Fitting a helical minibinder to a YqaJ domain protein

How can a small protein cover exposed aromatic and aliphatic side chains while accommodating the charges and polar backbone around them? That is the problem posed by this site on a YqaJ viral recombinase domain-containing protein from Bacillaceae. Burying nonpolar surface is generally favorable, but polar groups stripped of water need new partners.

The target sequence, possibly one domain of the protein: MITTTSDRFKYIGGSEANMIYMKYDTKTFIKWWEKKLAEVPEEEFNNKSMAIGTILEHDIIDLYESENGVIGIRDESKVKGIARANTDYILGDKVSDVKATSKAFEWLISGKIPPNYKRQLIHYMYVFELPNASIIAYQVDEERLLYPFDSLDLYKLFEIPVNISAEQLQEHRQRVEYLEHCRDLMIFPKE

The starting binder, 82 residues long: MSEEEKRILEEFEEVAEKLTELMMDIARTGDFSPENIKRLLRLHERFVELGEKLNNPNVPAVKSLVEFLVKGGEEREAERRR

Predicted starting complex, target first:
């Protein structure tokens, strides 16, 4: 059994962004909100043995910065009211998530990313009060899984703009502020 | 959406799928042969044509990626002839 304490249980994190849009009368939402009201610590797995995903992420950002002649801010954290965000990368007025995936070409060419990732970026934009978002993507193939420390190929790295409208940000803000109000009053939200 | 926009979108999605498959194959095999580059350029040309009609925001990024791949293939061909 792995138990830790973390202030994360007090906030709505980026990985929980889908919960903000869930109907309030579902079992899933009710259980989640009960934990938020009770301030129940999340169980956390010790991640000291995990390094490879983090290393690849930083190698991707290094290549991105080298190719674009830029230097941004990595691994930034911020709290805004009940919302918390931990971001991979911020450059000027843009927040970016870094994804090494076998679907990177598909996402770029189709113009369709998973909705949960879009919602995470909306959450990041809300917390950091930034108007732009993207995914810095790296196309992973089967050889990368076998040889994770090989150098990166530039043609497999690209930035996917993620269009998030002012209306989508406003909806996110309204939902988060309402949940914050509910949290302050220790009540359940209502439709 | 008009019927014309629906037809354009359907063809765009088909072309995007084929373009993705070809780029995945090229990346997996490292096969930047003139034959594969020619196929890539044909799919890319149609992708751009349809994507511009749809005002697809990813078209500039895809153009840059394809141009990078084509330039790399030309450089490998030039090196082979030396």
């Amino acid at each position: 059994m792995i138990t830790t304490t973390s202030d994360r249980f007090k906030y709505i994190g980026g990985s929980e962004a889908n919960m903000i849009y869930m109907k309030y009368d579902t079992k899933t939402f009710i259980k989640w909100w009960e934990k938020k009201l009770a301030e129940v610590p999340e169980e956390e797995f010790n991640n000291k043995s995990m390094a490879i995903g983090t290393i690849l992420e930083h190698d991707i950002i290094d290549l991105y910065e080298s190719e674009n002649g830029v230097i941004g801010i990595r691994d930034e954290s911020k709290v805004k009211g009940i919302a918390r965000a931990n971001t991979d990368y911020i450059l000027g007025d843009k927040v970016s998530d870094v994804k090494a995936t076998s679907k990177a070409f598909e996402w770029l060419i189709s113009g369709k990313i998973p909705p949960n990732y879009k919602r995470q970026l909306i959450h990041y934009m809300y917390v950091f009060e930034l108007p732009n978002a993207s995914i810095i993507a790296y196309q992973v193939d089967e050889e990368r899984l076998l040889y994770p420390f090989d150098s990166l190929d530039l043609y497999k790295l690209f930035e996917i703009p993620v269009n998030i409208s002012a209306e989508q940000l406003q909806e996110h803000r309204q939902r988060v502020e309402y949940l914050e109000h509910c949290r302050d009053l220790m009540i359940f939200p209502k439709e | 959406m008009s019927e014309e926009e629906k037809r354009i979108l359907e063809e765009f999605e088909e072309v995007a799928e084929k373009l993705t498959e070809l780029m995945m194959d090229i990346a997996r095999t490292g096969d930047f042969s003139p034959e594969n580059i020619k196929r890539l350029l044909r799919l890319h040309e149609r992708f751009v044509e349809l994507g511009e009609k749809l005002n697809n925001p990813n078209v500039p990024a895809v153009k840059s990626l394809v141009e990078f791949l084509v330039k790399g293939g030309e450089e490998r061909e030039a090196e082979r002839r030396r």

All structures here are predicted, and every verdict on binding comes from scoring their interfaces, with nothing measured.

The binder's three helices face a site that includes target F105, L108, I109 and Y155. Throughout, residues numbered above 100 belong to the target and the rest to the binder. Each candidate is an edit of the template, the best design so far, and is judged against it. The template changes only where stated.

1. Binder E13, in helix 1, forms a salt bridge with target K112. What does E13->G do? The candidate is predicted to bind worse. Its position on the target is uncertain, so no new contacts can be read. Glycine removes the charge, but it also favors helices poorly, and a less stable helix 1 may be the cause.

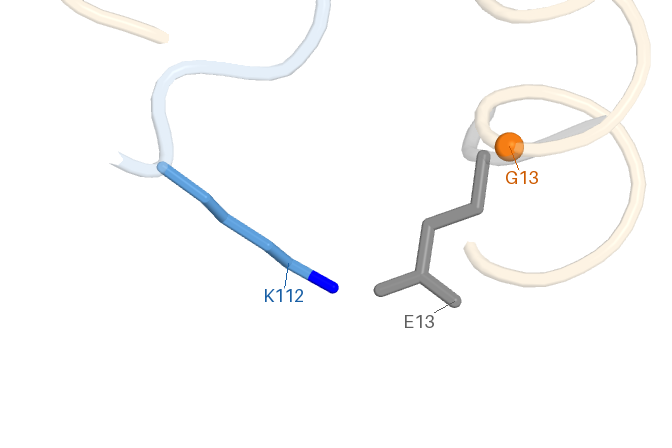
E13->G beside target K112, with the old side chain in gray, the new one in orange and target residues in blue. Here and below, any dashes link polar atoms that lie close in one sampled model; the text goes by what most predictions agree on, which may be fewer bonds.

2. In helix 3, L69 rests against target Y155. How does L69->M fare? Predicted affinity increases greatly, and this candidate becomes the template. M69 meets the same tyrosine, so the gain involves no new partner. Perhaps the flexible, unbranched methionine fits the ring more comfortably than leucine does.

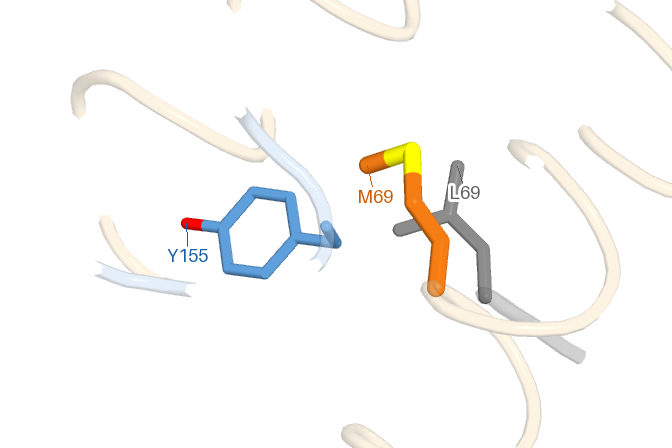
L69->M with target Y155.

3. T20, in helix 1, lies against target F105 and E106. What follows from T20->A? The edit is predicted to be strongly deleterious. A20 keeps E106 and touches I109, but leaves F105. Threonine's extra bulk probably covers part of the aromatic ring that a lone methyl group cannot reach.

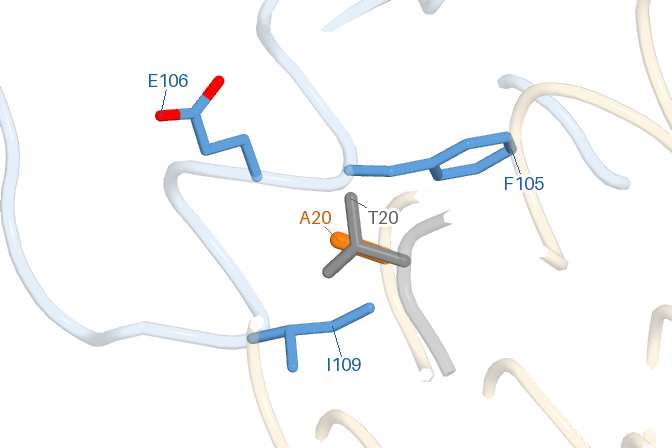
T20->A among target F105, E106 and I109.

4. A61, in helix 3, only grazes target L108 and E159. Does A61->G matter? The candidate is far inferior by the score, and its binding arrangement cannot be reliably modelled. A likely explanation is that alanine supports the helix beside the interface, whereas glycine loosens it.

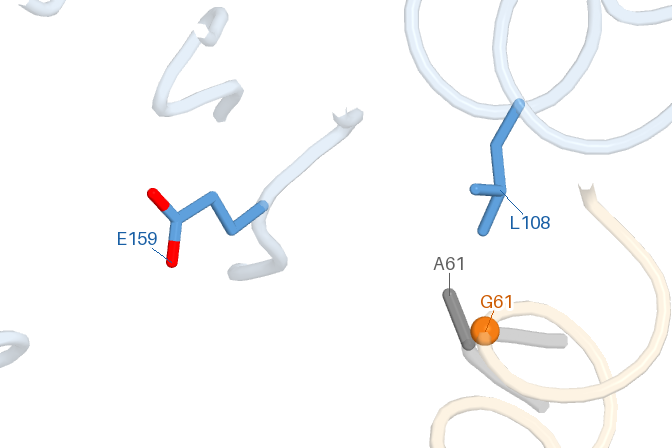
A61->G near target L108 and E159.

5. Farther along helix 3, R76 makes a salt bridge with target D153. What is the effect of R76->Q? Predicted affinity decreases. Q76 finds no consistent partner, and binder M23 loses its contact with I109. Glutamine is polar but uncharged, so the missing ion pair plausibly accounts for the decline.

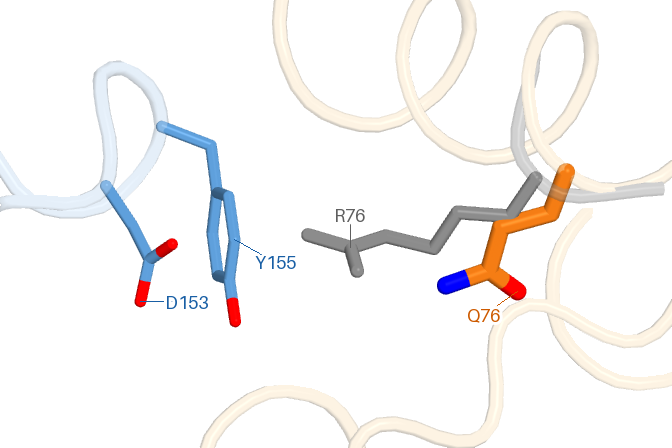
R76->Q with target D153 and Y155.

6. The template still has A61, in light contact with target L108 and E159. How does A61->T compare? It is predicted to bind much worse, with no dependable placement on the target. Threonine branches close to the backbone and may crowd the site or strain the helix. Together with the glycine result, this suggests a need for a small, helix-favoring residue.

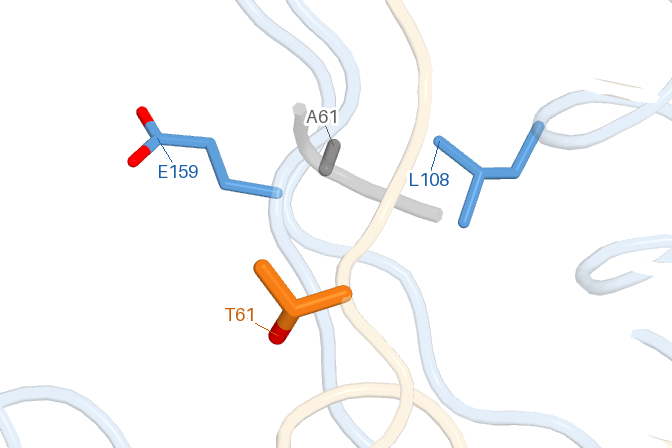
A61->T laid onto the template's pose, with target L108 and E159.

7. From helix 2, F47 presses against target I109. What happens with F47->W? The edit is predicted to be beneficial and joins the template. W47 retains the contact and adds a hydrogen bond to the I109 backbone. Elsewhere, A16 gains contact with I109, while V62 loses I109 and L65 loses L108. The advantage probably comes from tryptophan's ring NH, a donor that phenylalanine lacks.

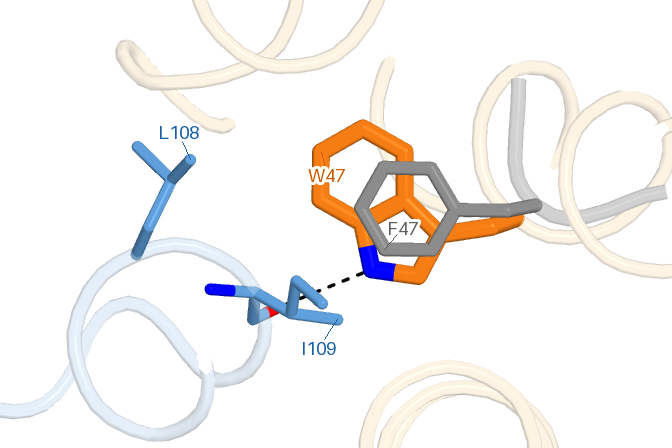
F47->W beside target L108 and I109.

8. N58, in helix 3, sits against target L108 and hydrogen-bonds to its backbone. Where does N58->Q rank? It is far inferior by the score. Q58 contacts G111 instead and the hydrogen bond disappears, although V62 regains I109. The extra methylene apparently carries the amide out of position.

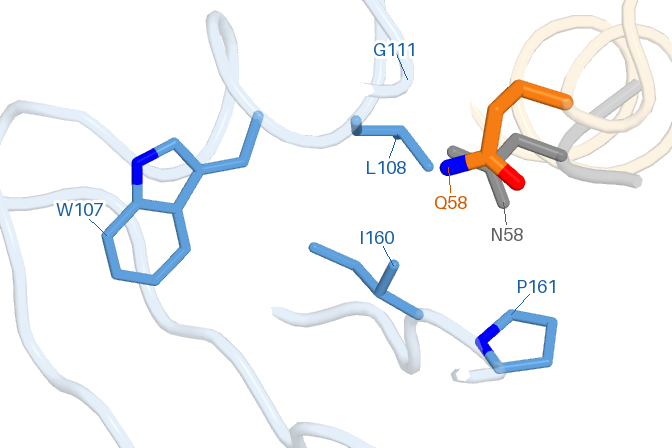
N58->Q amid target W107, L108, G111, I160 and P161.

9. M23, in helix 1, spans target F105 and I109. What does M23->V bring? The edit is predicted to be neutral, so the template keeps methionine. V23 reaches both partners. A61 gains contact with L108 and V62 with I109, while T20 leaves F105 and both A27 and F32 leave Y155. These shifts may roughly cancel, with valine still supplying enough nonpolar surface.

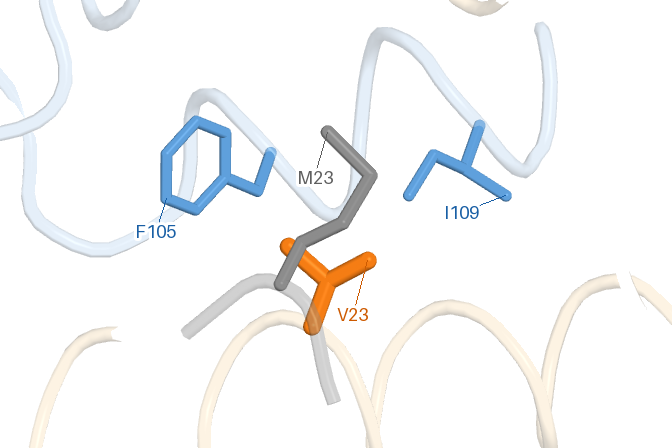
M23->V with target F105 and I109.

10. N58 still meets target L108 through packing and a backbone hydrogen bond. What about N58->A? Predicted affinity decreases sharply. A58 merely brushes L108, and A27 loses Y155. Since both a longer amide and a short nonpolar group forfeit the hydrogen bond, asparagine seems to offer the required combination of reach and polarity.

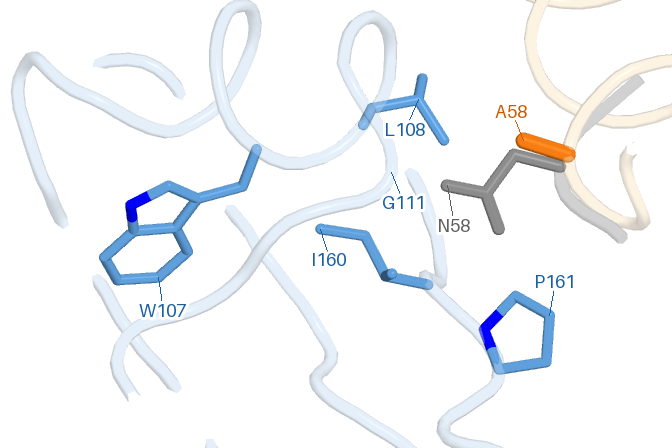
N58->A amid target W107, L108, G111, I160 and P161.

11. A16, in helix 1, sets its methyl group against target I109. How does the interface respond to A16->M? The candidate is predicted to bind far worse. M16 touches both I109 and S110, and A27 reaches K156, but the salt bridge from E13 to K112 is lost. The larger side chain may push helix 1 out of its preferred position despite the added contacts.

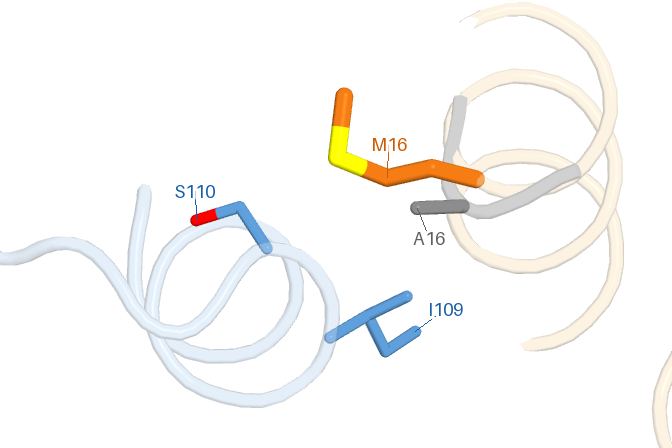
A16->M next to target I109 and S110.

12. M23 continues to cover target F105 and I109. What results from M23->A? This candidate is inferior by the score. A23 retains only F105, and L65 loses F158, though V62 picks up I109. Valine reaches both of methionine's partners, so alanine probably falls below the size this position needs.

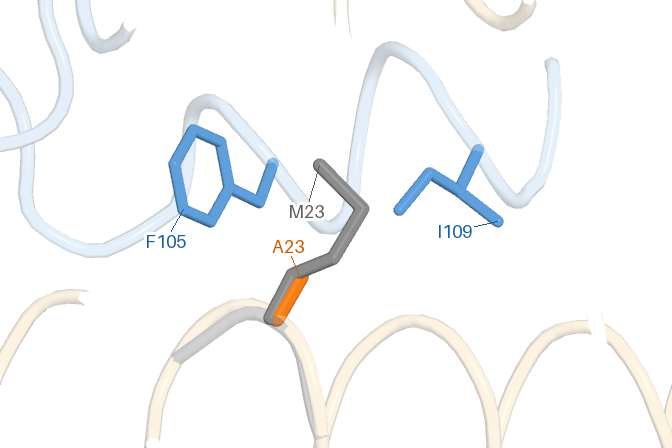
M23->A with target F105 and I109.

13. W47 lies against target I109 and hydrogen-bonds to its backbone. How does W47->I turn out? It is predicted to be highly deleterious. I47 has no persistent contact with the target, although V62 recovers I109 and L65 recovers L108. Both aromatic residues reach I109 from helix 2, which suggests that isoleucine is too short, however hydrophobic it is.

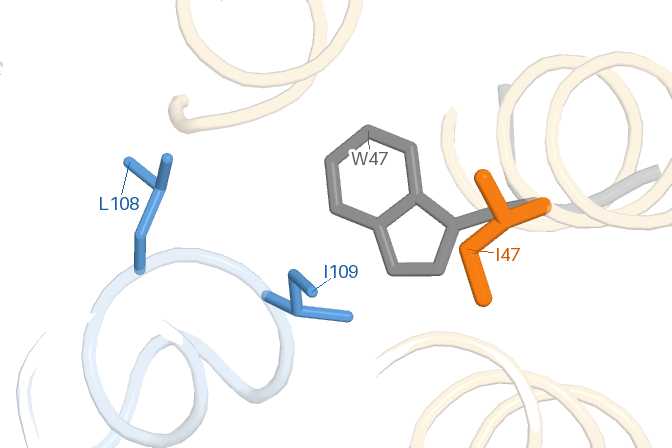
W47->I beside target L108 and I109.

14. N56, in a binder loop, skims target S110 and G111. What comes of N56->M? Predicted affinity decreases steeply. M56 stays in faint contact with S110, while nearby N58 loses both its hydrogen bond and its packing with L108. F32 also leaves Y155, though A61 gains L108 and V62 gains I109. N56 may act indirectly, shaping the loop that positions N58.

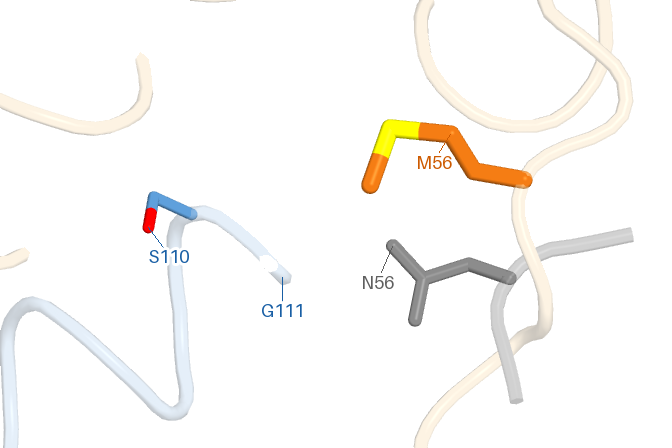
N56->M near target S110 and G111.

15. L19, in helix 1, nestles against target I109. What is expected of L19->R? The candidate is predicted to bind much worse, and no trustworthy model of the complex emerges. The probable cost is that of forcing a charged group into nonpolar surroundings.

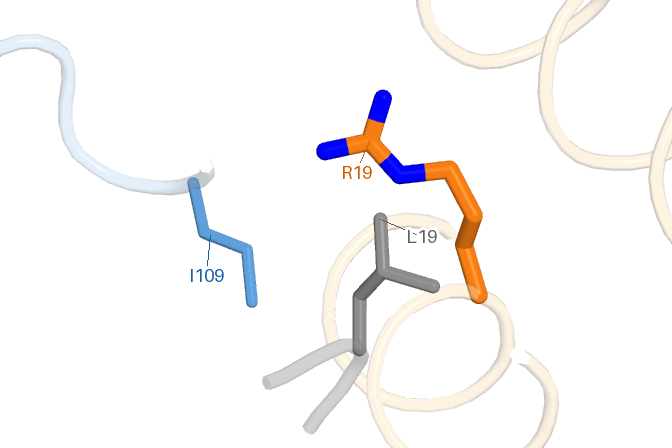
L19->R with target I109.

16. Starting from the same contact between L19 and target I109, how does L19->M do? Predicted affinity is essentially unchanged, and leucine stays in the template. M19 preserves the contact with I109. Set beside the arginine result, this implies that nonpolar character matters more here than exact shape.

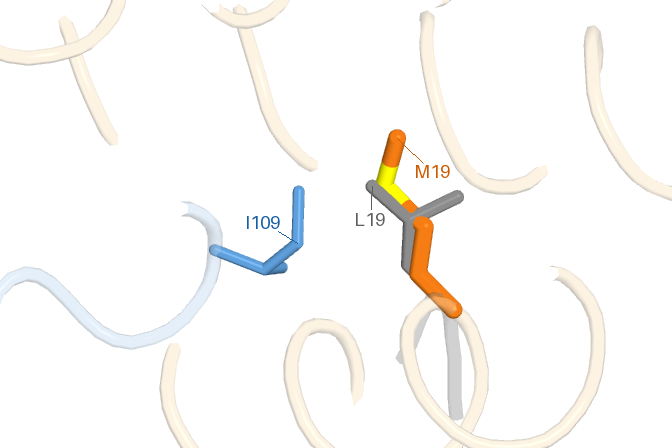
L19->M with target I109.

17. G72, in helix 3, has no regular contact with the target. What does G72->V change? The candidate is superior by the score and becomes the template. V72 lightly touches Y155 and A27 gains K156, while M69 loses its contact with Y155. These contacts do not clearly explain the gain, though replacing glycine may steady the helix.

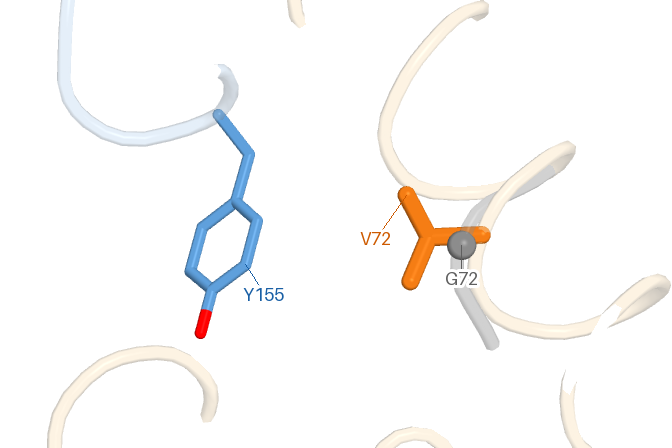
G72->V near target Y155.

18. E13 retains its salt bridge with target K112. How does E13->D perform? The edit is predicted to be neutral, and glutamate remains. The shorter D13 keeps the charge but makes only glancing contact with K112. The intact salt bridge therefore seems dispensable, and glycine's penalty may reflect helix flexibility or the complete loss of charge.

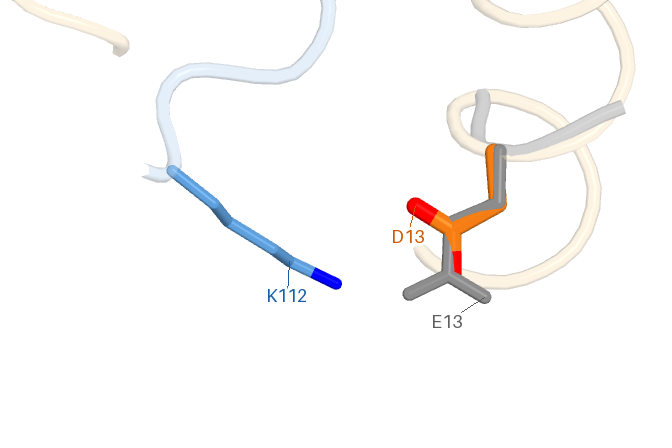
E13->D beside target K112.

The best design overall carries F47->W/L69->M/G72->V. It is predicted to bind far better than the starting binder, and its interface is modelled with confidence.

Its sequence: MSEEEKRILEEFEEVAEKLTELMMDIARTGDFSPENIKRLLRLHERWVELGEKLNNPNVPAVKSLVEFMVKVGEEREAERRR

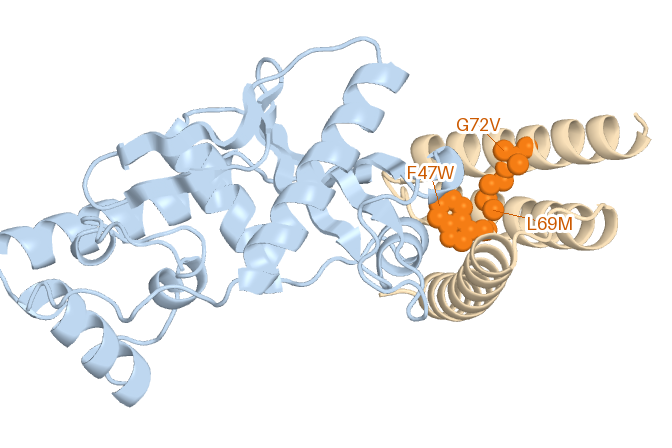
The whole final complex, with the target in pale blue, the binder in pale orange and the side chains of W47, M69 and V72 as orange spheres.

What does this target want from a binder? The predictions favor close, largely nonpolar coverage of target F105, L108 and I109. On binder helix 1, that means a small alanine at 16, leucine or methionine at 19, threonine rather than alanine at 20, and methionine or valine at 23. Target Y155 is surrounded by binder A27, F32, L65 and F68, whose individual contributions are untested. Nearby, methionine is favored at 69 and valine at 72, although M69 no longer rests on the tyrosine in the final model.

The predictions also favor hydrogen bonds to the target backbone, from binder W47 to I109 and from N58 to L108, with N56 retained in the neighboring loop. Among the charged positions, they prefer arginine at 76 and accept either acidic residue at 13. They argue against glycine at 13 or 61, extra bulk at 16 or 61, arginine at 19, a shorter aliphatic residue at 47, and either lengthening or trimming the asparagine at 58.